User: The target is a DUF4333 domain-containing protein from Thioalkalivibrio. Its site combines a methionine-rich helix and loop with neighbouring strands that carry both hydrophobic and charged side chains.

Target sequence: MKTKMMLATAGIGLLLTGCSGGPSTGDVEQALQAATDQMAQEMAQMGMPAEDVSFDVHSRNCAEVDGGRAYDCTIEATLSDGRGNTEEIADEIRMVEGSNGWRVTR

Starting minibinder: MKKSLSKKEKRLLRRQLFQQFRNVFKKNAGKSKEAIMKDFQEIFLDFFLEFIFGEEDEKTYRLYRRIAPVLFRRFFRMMFRILKKKKKKK

Backbone model:
């Protein structure tokens, strides 16, 4: 949090993500990974372990919603387990920027 | 999302899920392995969304419907092998 305040110098307007809009493809990957890790953690607590997976986001088209608090993103991504199993994702997700980065929300 | 399930609640939910896998396996024993594993995926998704995220969040449902087959593939395979092994002994 303090680091973001230090970036408030004259050039900060170019570094403020709020001015540039929605999440990058990397931000989408991070958010999808976080949601998936949460799902895996919940199920592991019930003795149902999950694979390690990763996302490769190929595209995202995001539109600001809720007065700039959230973004509705149409995404195309590949989910893989690194063992030859993949799934293609083409869907709309809602995202918000939180203190720990971008997150998928309802 | 239910954040704080007790140890007892977790055991009950796990038992309920296993029972549903068992029921589907018995009812559809003539189907291919792939078809039965697809049924496992559907049961798992319904279970997870009902107890973790709520069934009315359509966007979350669609996303996790695409994720779960990869994320839990080995778990579904394990369950199939366990249930097949028990049937073979009978």
């Amino acid at each position: 949090m303090k680091t973001k305040m230090m970036l408030a110098t004259a050039g900060i307007g170019l570094l403020l993500t709020g001015c540039s809009g929605g999440p990058s493809t990397g931000d989408v990957e991070q958010a999808l990974q976080a949601a998936t890790d949460q799902m895996a953690q919940e199920m592991a607590q019930m003795g149902m372990p999950a694979e390690d997976v990763s996302f490769d986001v190929h595209s995202r088209n995001c539109a600001e919603v809720d007065g700039g608090r959230a973004y509705d993103c149409t995404i195309e991504a590949t989910l893989s387990d690194g063992r030859g199993n993949t799934e293609e994702i083409a869907d709309e997700i809602r995202m918000v920027e939180g203190s720990n980065g971008w997150r998928v929300t309802r | 999302m239910k954040k704080s399930l007790s140890k007892k609640e977790k055991r009950l939910l796990r038992r309920q899920l296993f029972q549903q896998f068992r029921n589907v396996f018995k009812k559809n024993a003539g189907k291919s392995k792939e078809a039965i594993m697809k049924d496992f995926q559907e049961i798992f998704l319904d279970f997870f969304l009902e107890f973790i995220f709520g069934e009315e969040d359509e966007k979350t449902y669609r996303l996790y419907r695409r994720i779960a087959p990869v994320l839990f593939r080995r778990f579904f395979r394990m369950m199939f092998r366990i249930l097949k092994k028990k049937k073979k002994k009978k």

How should I read the trials?

Model: All structures and outcomes here are computed predictions, and none is a laboratory measurement. Each trial edits the incumbent, the best design so far, and its edits carry forward only if it scores above that design. Edited residues are always the binder's, and the residues they touch are the target's.

User: Trial 1 is Lys10His/Ile67Tyr/Arg74Lys. What happens?

Model: Lys10 hydrogen-bonds to target Gln45 and touches Met46, Ile67 rests on Phe55 and Leu79, and Arg74 pairs with Glu51. The variant scores about level with the incumbent, which stays. His10 keeps only Met46, Tyr67 reaches Leu32 and hydrogen-bonds to Asp91, and Lys74 lies along Pro49 to Glu51. The pose shifts, and losses elsewhere may cancel these gains.

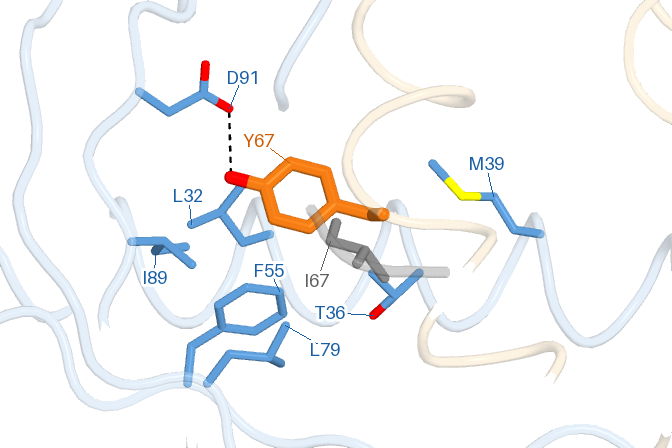
Ile67Tyr near target Leu32, Phe55 and Asp91, with the old side chain gray, the new one orange and target residues blue. The close-ups each come from a single predicted structure, whose polar contacts are dashed; the text follows the consensus of the predictions, so the two can differ.

User: And trial 2, Lys10Arg/Phe48Gln/Ala68Lys?

Model: Lys10 meets target Gln45 and Met46, Phe48 lies against Met39 and Met43, and Ala68 grazes Met39. Predicted binding is far weaker, with no reliable placement of the binder. Putting polar side chains against methionines is a plausible cause.

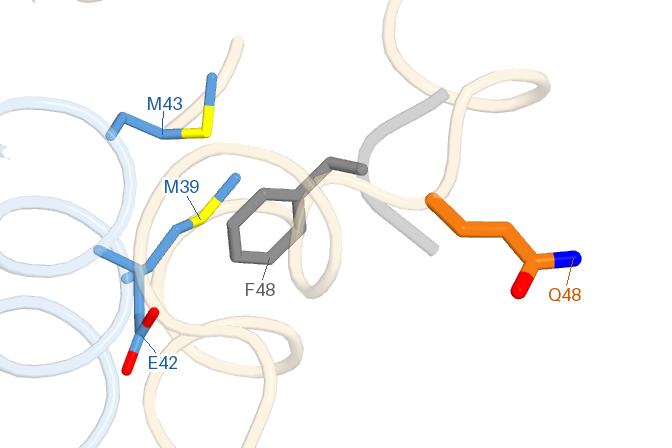
Phe48Gln, overlaid on the incumbent's pose, beside target Met39 and Met43.

User: What about Leu13Ile/Arg66Tyr/Leu71Ser/Phe75Glu in trial 3?

Model: Leu13 touches target Met46, Arg66 pairs with Glu87, Leu71 nestles among Thr36, Met39, Ala50 and Val53, and Phe75 covers Met48. This scores far below the incumbent, and its contacts are uncertain. Serine and glutamate probably remove useful hydrophobic surface, while tyrosine cannot keep the salt bridge.

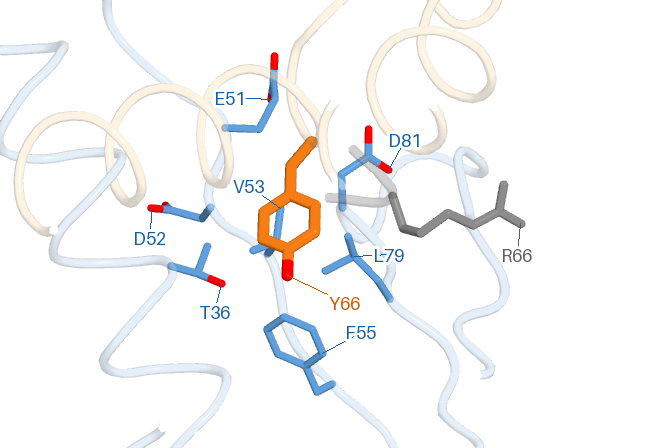
Arg66Tyr, overlaid on the incumbent's pose, with target Val53, Phe55 and Leu79.

User: Trial 4 makes Arg14Leu/Phe53Gln/Val70Thr/Leu71Ile.

Model: Arg14 hydrogen-bonds to the target backbone at Met46, Phe53 brushes Arg106, Val70 meets Leu79 and Asp81, and Leu71 sits between Thr36 and Val53. Predicted binding is much weaker, and no dependable pose emerges. The lost hydrogen bond may matter, as may isoleucine's branching close to the backbone.

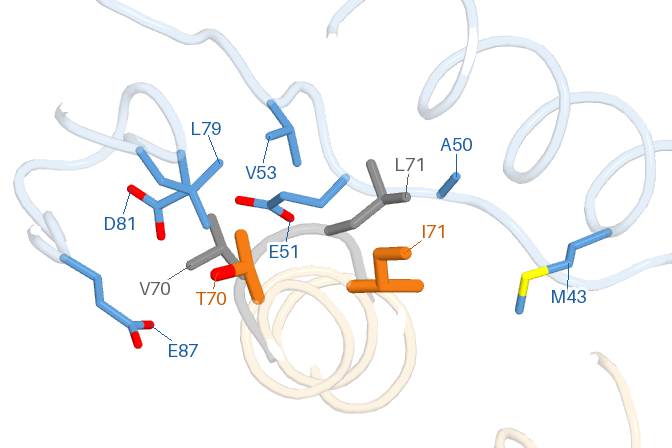
Val70Thr/Leu71Ile with target Ala50, Val53 and Leu79.

User: How does trial 5, Asp57Tyr/Leu63Trp/Ile67Leu/Arg73His, fare?

Model: Asp57 forms a salt bridge with target Arg106, Leu63 touches Leu32 and Ile93, Ile67 meets Phe55 and Leu79, and Arg73 hydrogen-bonds to Asn85. The variant scores below the incumbent. Trp63 reaches Ala35, Val104 and Arg106, but Leu67 makes only glancing contact, and Tyr57 and His73 have no steady partners. The larger ring apparently cannot offset those losses.

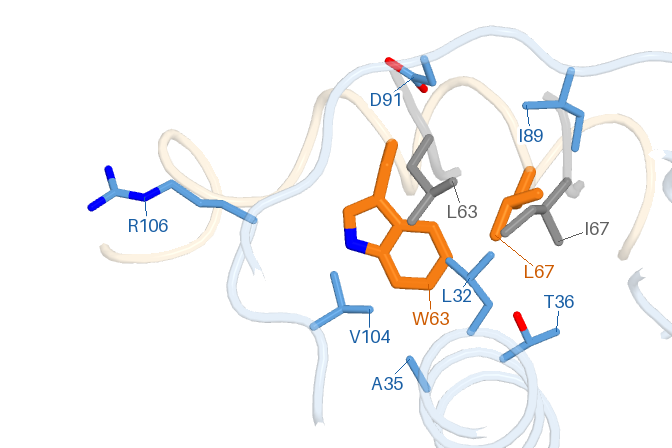
Leu63Trp/Ile67Leu with target Leu32, Ala35, Val104 and Arg106.

User: Trial 6 is Ile52Leu/Phe53Tyr/Ala68Pro/Phe72Ile.

Model: The first three old residues only skim target Glu42, Arg106 and Met39, respectively, whereas Phe72 contacts Met39, Met43, Pro49 and Ala50. Predicted binding is far weaker, without a trustworthy pose. Proline lacks a backbone amide hydrogen and may distort the binder's third helix, though its effect is not isolated.

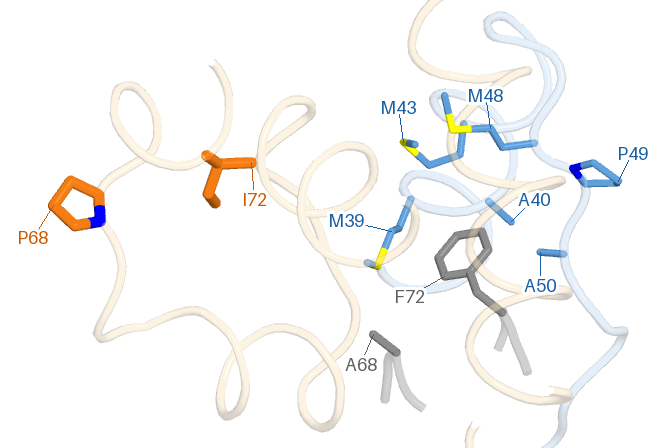
Ala68Pro/Phe72Ile, overlaid on the incumbent's pose, near target Met39, Met43 and Pro49.

User: And Asp57Glu/Lys59Glu/Val70His/Phe72Arg, trial 7?

Model: Asp57 and Lys59 pair with target Arg106 and Asp72, Val70 touches Leu79, and Phe72 lies on Met39 and Met43. It scores far below the incumbent, leaving the binder's position unresolved. Reversing the charge facing Asp72 could hurt, as could putting arginine among methionines.

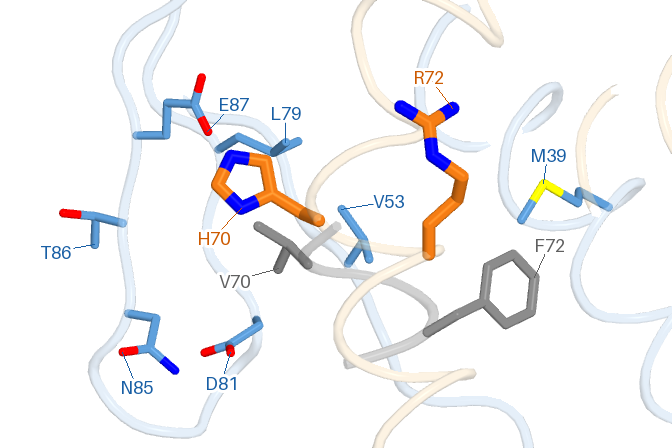
Val70His/Phe72Arg with target Met39, Leu79 and Asp81.

User: Trial 8 brings Leu13Tyr/Leu17Ile/Leu71Tyr/Phe75Met.

Model: Leu13 contacts target Met46, Leu17 and Phe75 share Met48, and Leu71 sits by Thr36 and Val53. Predicted binding is much weaker, and the new contacts cannot be assigned. All the replacements retain hydrophobic surface, so size and shape probably matter too.

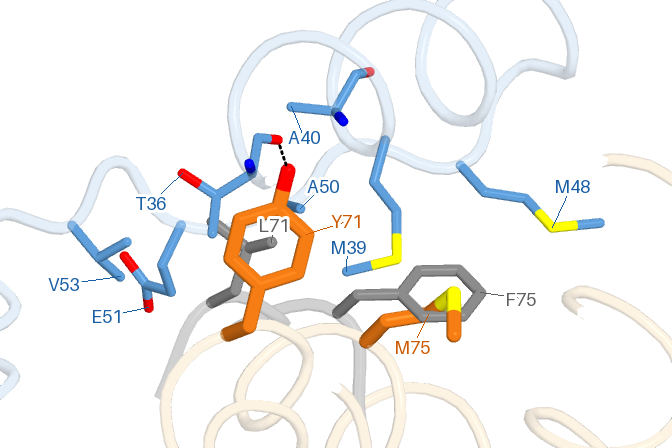
Leu71Tyr/Phe75Met with target Thr36, Met48 and Val53.

User: What comes of trial 9, Leu13Asp/Phe44Arg/Asp57Val/Phe75Tyr?

Model: Leu13, Phe44 and Phe75 together cover target Met39, Met43, Met46 and Met48, while Asp57 pairs with Arg106. The design scores far below the incumbent and has no reliable pose. Aspartate and arginine would probably have to shed water against the methionines with no opposite charge to compensate.

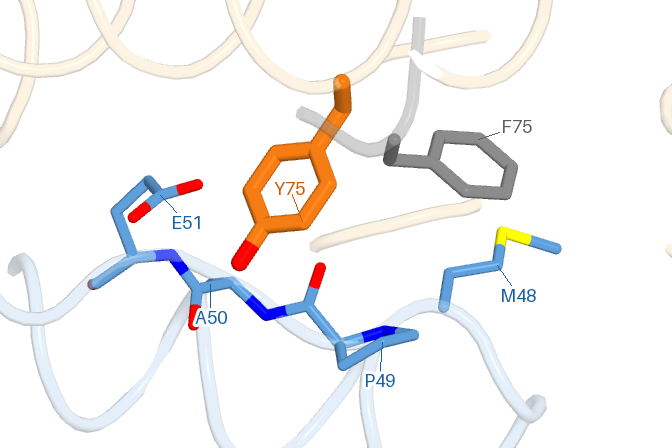
Phe75Tyr, overlaid on the incumbent's pose, beside target Met48 and Pro49.

User: Trial 10 is Lys2Met/Lys10His/Thr60Asn/Arg74Lys.

Model: Lys2 has no steady partner, Lys10 meets target Gln45 and Met46, Thr60 grazes Arg106, and Arg74 pairs with Glu51 near the like-charged Arg83. Predicted binding is stronger, making this the incumbent. Met2 now touches Met39 and Glu42, His10 keeps Met46, and Asn60 makes only light contact. Lys74 forms a backbone hydrogen bond with Glu51, whose salt bridge passes to binder Arg77. Lys10His and Arg74Lys also appear in the level-scoring trial 1, so Met2's packing may make the difference, although Tyr67 could mask a benefit there.

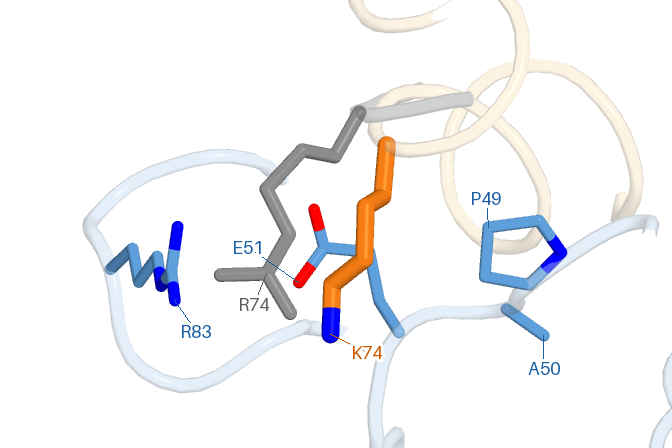
Arg74Lys with target Pro49, Glu51 and Arg83.

User: And trial 11, Glu58Tyr/Leu63Ile/Lys89Arg?

Model: Of these, only Leu63 steadily touches the target, at Leu32 and Ile93. Predicted binding is essentially unchanged, so the incumbent stays. Ile63 keeps both contacts while Tyr58 and Arg89 gain none, suggesting that this patch accepts either branched side chain.

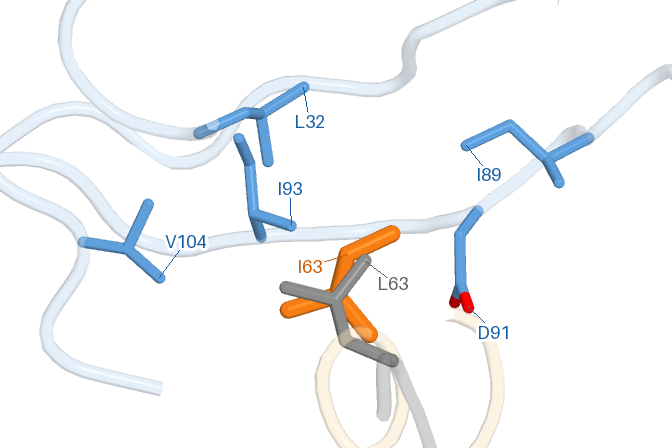
Leu63Ile with target Leu32 and Ile93.

User: Trial 12 makes Arg62His/Ile67Met/Leu71Met.

Model: Arg62 forms a salt bridge with target Asp91, Ile67 meets Phe55 and Leu79, and Leu71 touches Thr36, Ala50 and Val53. This scores below the incumbent. Both methionines add contacts, but His62 only brushes Asp91, and binder Tyr64 loses its hydrogen bonds to the target helix. The polar losses may outweigh the extra packing.

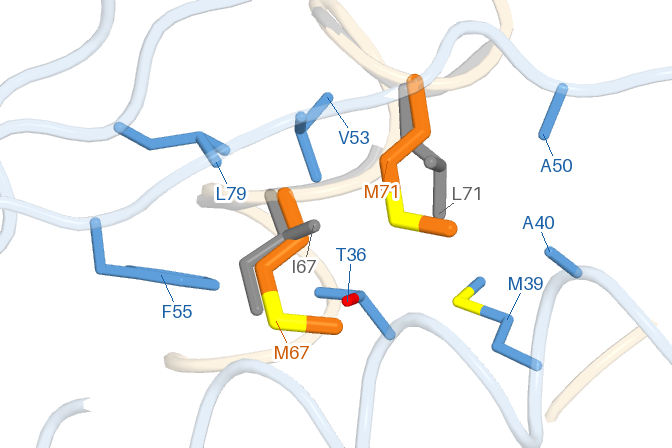
Ile67Met/Leu71Met with target Thr36, Met39, Val53 and Phe55.

User: What about trial 13, Met2His/Asp57Tyr/Val70Arg/Arg73Ala?

Model: Met2 lies on target Met39 and Glu42, Asp57 on Arg106, and Val70 on Leu79, Asp81 and Thr86, while Arg73 hydrogen-bonds to Asn85. Predicted binding is weaker. Arg70 gains a salt bridge to Glu87, but the other three positions largely disengage, which probably costs more.

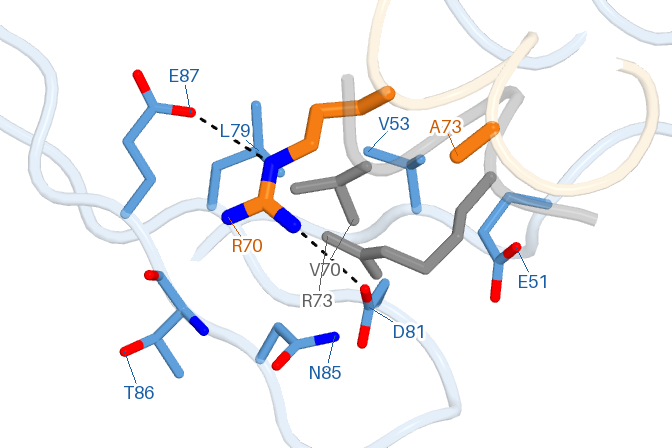
Val70Arg/Arg73Ala with target Leu79, Asn85 and Glu87.

User: Trial 14 is Lys3Arg/Ser4Lys/Phe72Met.

Model: Lys3 and Ser4 lack steady contacts, and Phe72 touches target Met39, Met43 and Ala50. The variant scores above the incumbent and replaces it. Met72 settles against Met43 and Met48, and binder Arg14 gains packing against Met46 and Gly47. A flexible side chain may fit these methionines better than a rigid ring, though Arg3 and Lys4, still without partners, could contribute indirectly.

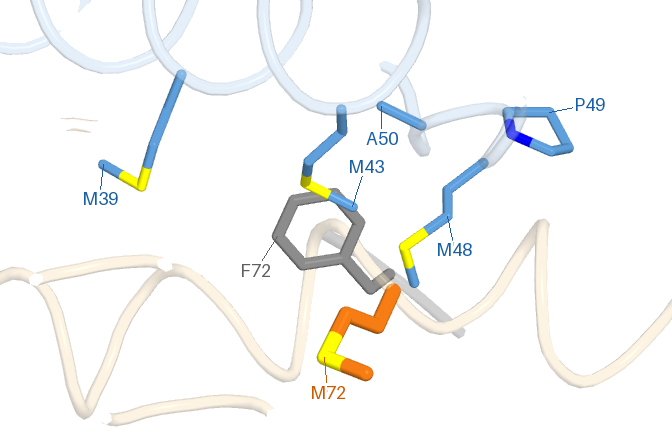
Phe72Met among target Met39, Met43 and Met48.

User: How does Ile67Lys/Ala68Thr/Phe75Trp do in trial 15?

Model: Ile67 rests on target Phe55, Ala68 skims Met39, and Phe75 covers Met48 and Pro49. Predicted binding is far weaker, with no dependable placement. Burying lysine near Phe55 could be responsible, as could crowding by the two larger side chains.

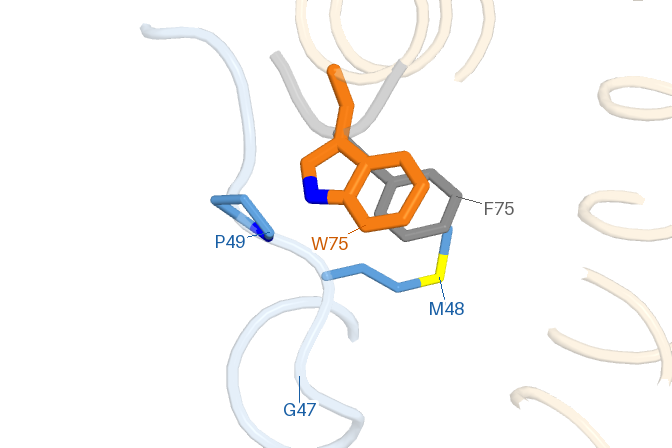
Phe75Trp, overlaid on the incumbent's pose, beside target Gly47, Met48 and Pro49.

User: Trial 16 brings Ile52Leu/Glu58Tyr/Ala68Gly/Pro69Ala.

Model: Ile52 touches target Met46, Ala68 grazes Met39, and Glu58 and Pro69 have no steady partners. Predicted binding is stronger, and all four edits join the incumbent. Leu52 moves onto Met39 and Glu42, and binder Met2 gains Ala35, Gln38 and Met39, while the other edited positions add no contacts. Better coverage of the target helix may explain this, and removing proline may also steady the binder's third helix.

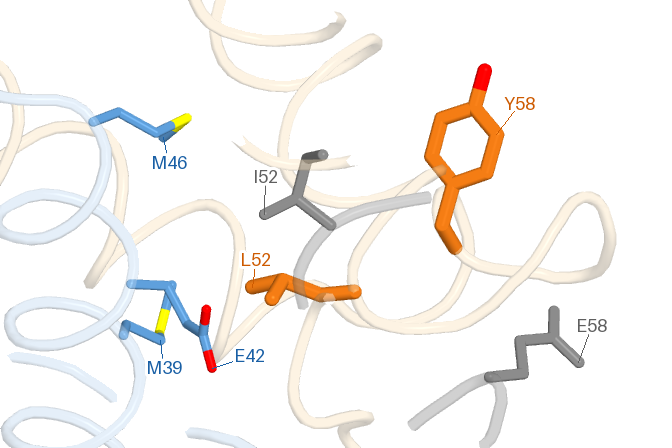
Ile52Leu/Glu58Tyr with target Met39, Glu42 and Met46.

User: And trial 17, His10Arg/Phe48Ala/Leu52Val/Phe75Tyr?

Model: His10 hydrogen-bonds to target Glu42, Phe48 spans Met39, Glu42, Met43 and Met46, Leu52 meets Met39 and Glu42, and Phe75 covers Met48 and Pro49. The result scores far below the incumbent. Tyr75 preserves its contacts, but Arg10 loses the hydrogen bond, and Ala48 and Val52 no longer hold the target. They seem too short to cover its helix.

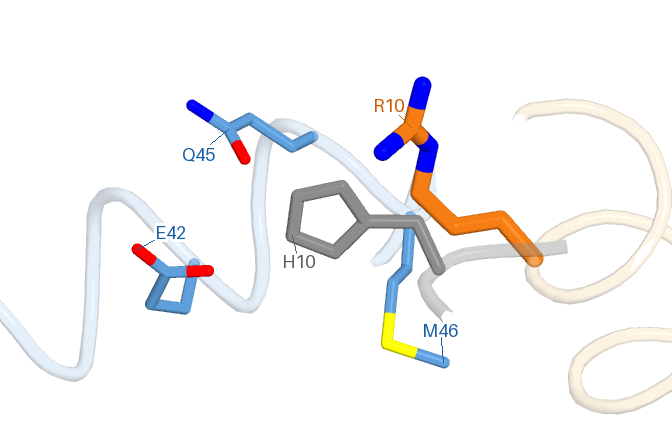
His10Arg with target Glu42, Gln45 and Met46.

User: Trial 18 is Met2Asn/Phe48Tyr/Leu71Arg/Arg73Met.

Model: Met2, Phe48 and Leu71 all touch target Met39 and its neighbours, and Arg73 pairs with Asp81. Predicted binding is much weaker. Arg71 adds hydrogen bonds and a salt bridge to Asp37, but Asn2 disengages, Tyr48 loses Glu42 and Met43, and Met73 loses Asp81. Those losses, plus a charge among methionines, probably outweigh the new bonds.

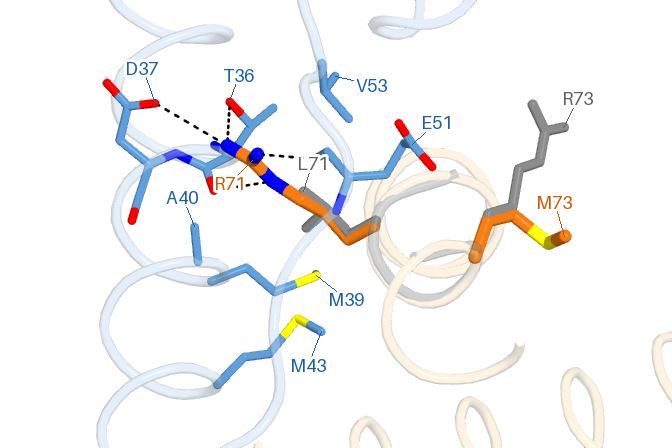
Leu71Arg/Arg73Met with target Thr36, Asp37, Met39 and Glu51.

User: What happens in trial 19, Phe48Arg/Tyr64Phe/Gly68Pro/Met78Gln?

Model: Phe48 covers the target helix's methionines, Tyr64 hydrogen-bonds to the backbone of Val104, Gly68 brushes Met39, and Met78 touches Pro49. It scores far below the incumbent, with no reliable pose. A buried charge, a missing hydroxyl and a proline within a helix are all plausible causes that this trial cannot separate.

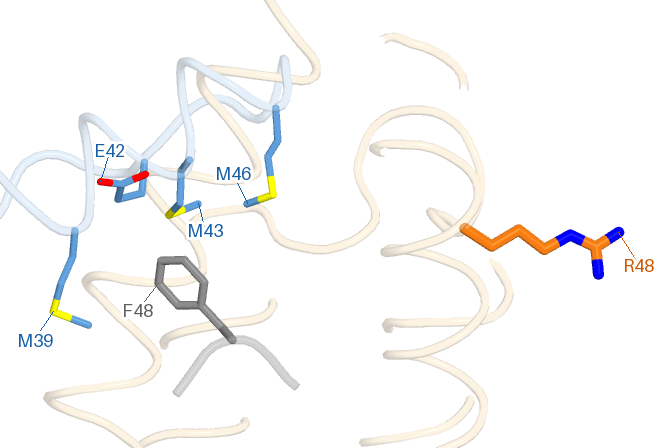
Phe48Arg, overlaid on the incumbent's pose, near target Met39, Met43 and Met46.

User: Which design is best overall?

Model: The incumbent from trial 16, which carries the edits of trials 10, 14 and 16. It scores far above the starting design, and its interface is predicted with confidence.

Final sequence: MMRKLSKKEHRLLRRQLFQQFRNVFKKNAGKSKEAIMKDFQEIFLDFFLEFLFGEEDYKNYRLYRRIGAVLMRKFFRMMFRILKKKKKKK

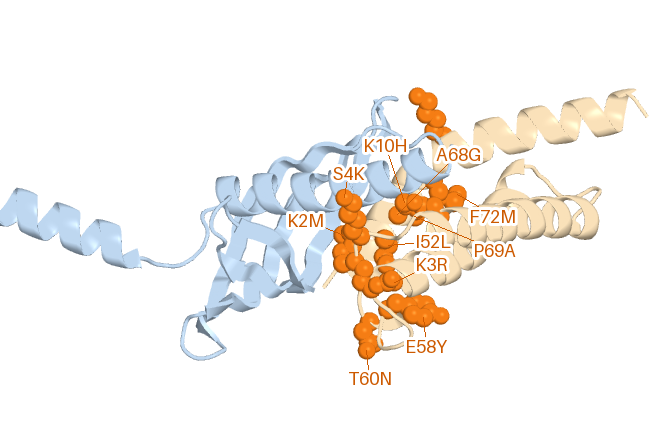
The final complex, with the target pale blue, the binder pale orange and side chains that differ from the start as orange spheres.

User: What does this target want from a binder?

Model: The predictions favor close-fitting hydrophobic cover for target Met39, Met43, Met46 and Met48. Binder Phe44, Phe48 and Phe75 supply rings, supported by leucines at 13, 17 and 52 and methionine at 2. Along the binder's third helix, medium-sized branched side chains suit the surface: leucine or isoleucine at 63 against target Leu32 and Ile93, and Ile67, Val70 and Leu71 over target Val53, Phe55 and Leu79.

Around that core, the predictions favor binder arginines at 62, 66, 73 and 77, facing target Asp91, Glu87, Asp81 and Glu51, respectively. Binder His10, Tyr64 and Lys74 add hydrogen bonds.

Because the edits come in groups, preferences at single positions remain inferences. The patterns to avoid, on these predictions, are charged or small side chains at hydrophobic positions such as binder 48 and 71, proline at binder 68, and giving up the surrounding polar bonds for extra packing.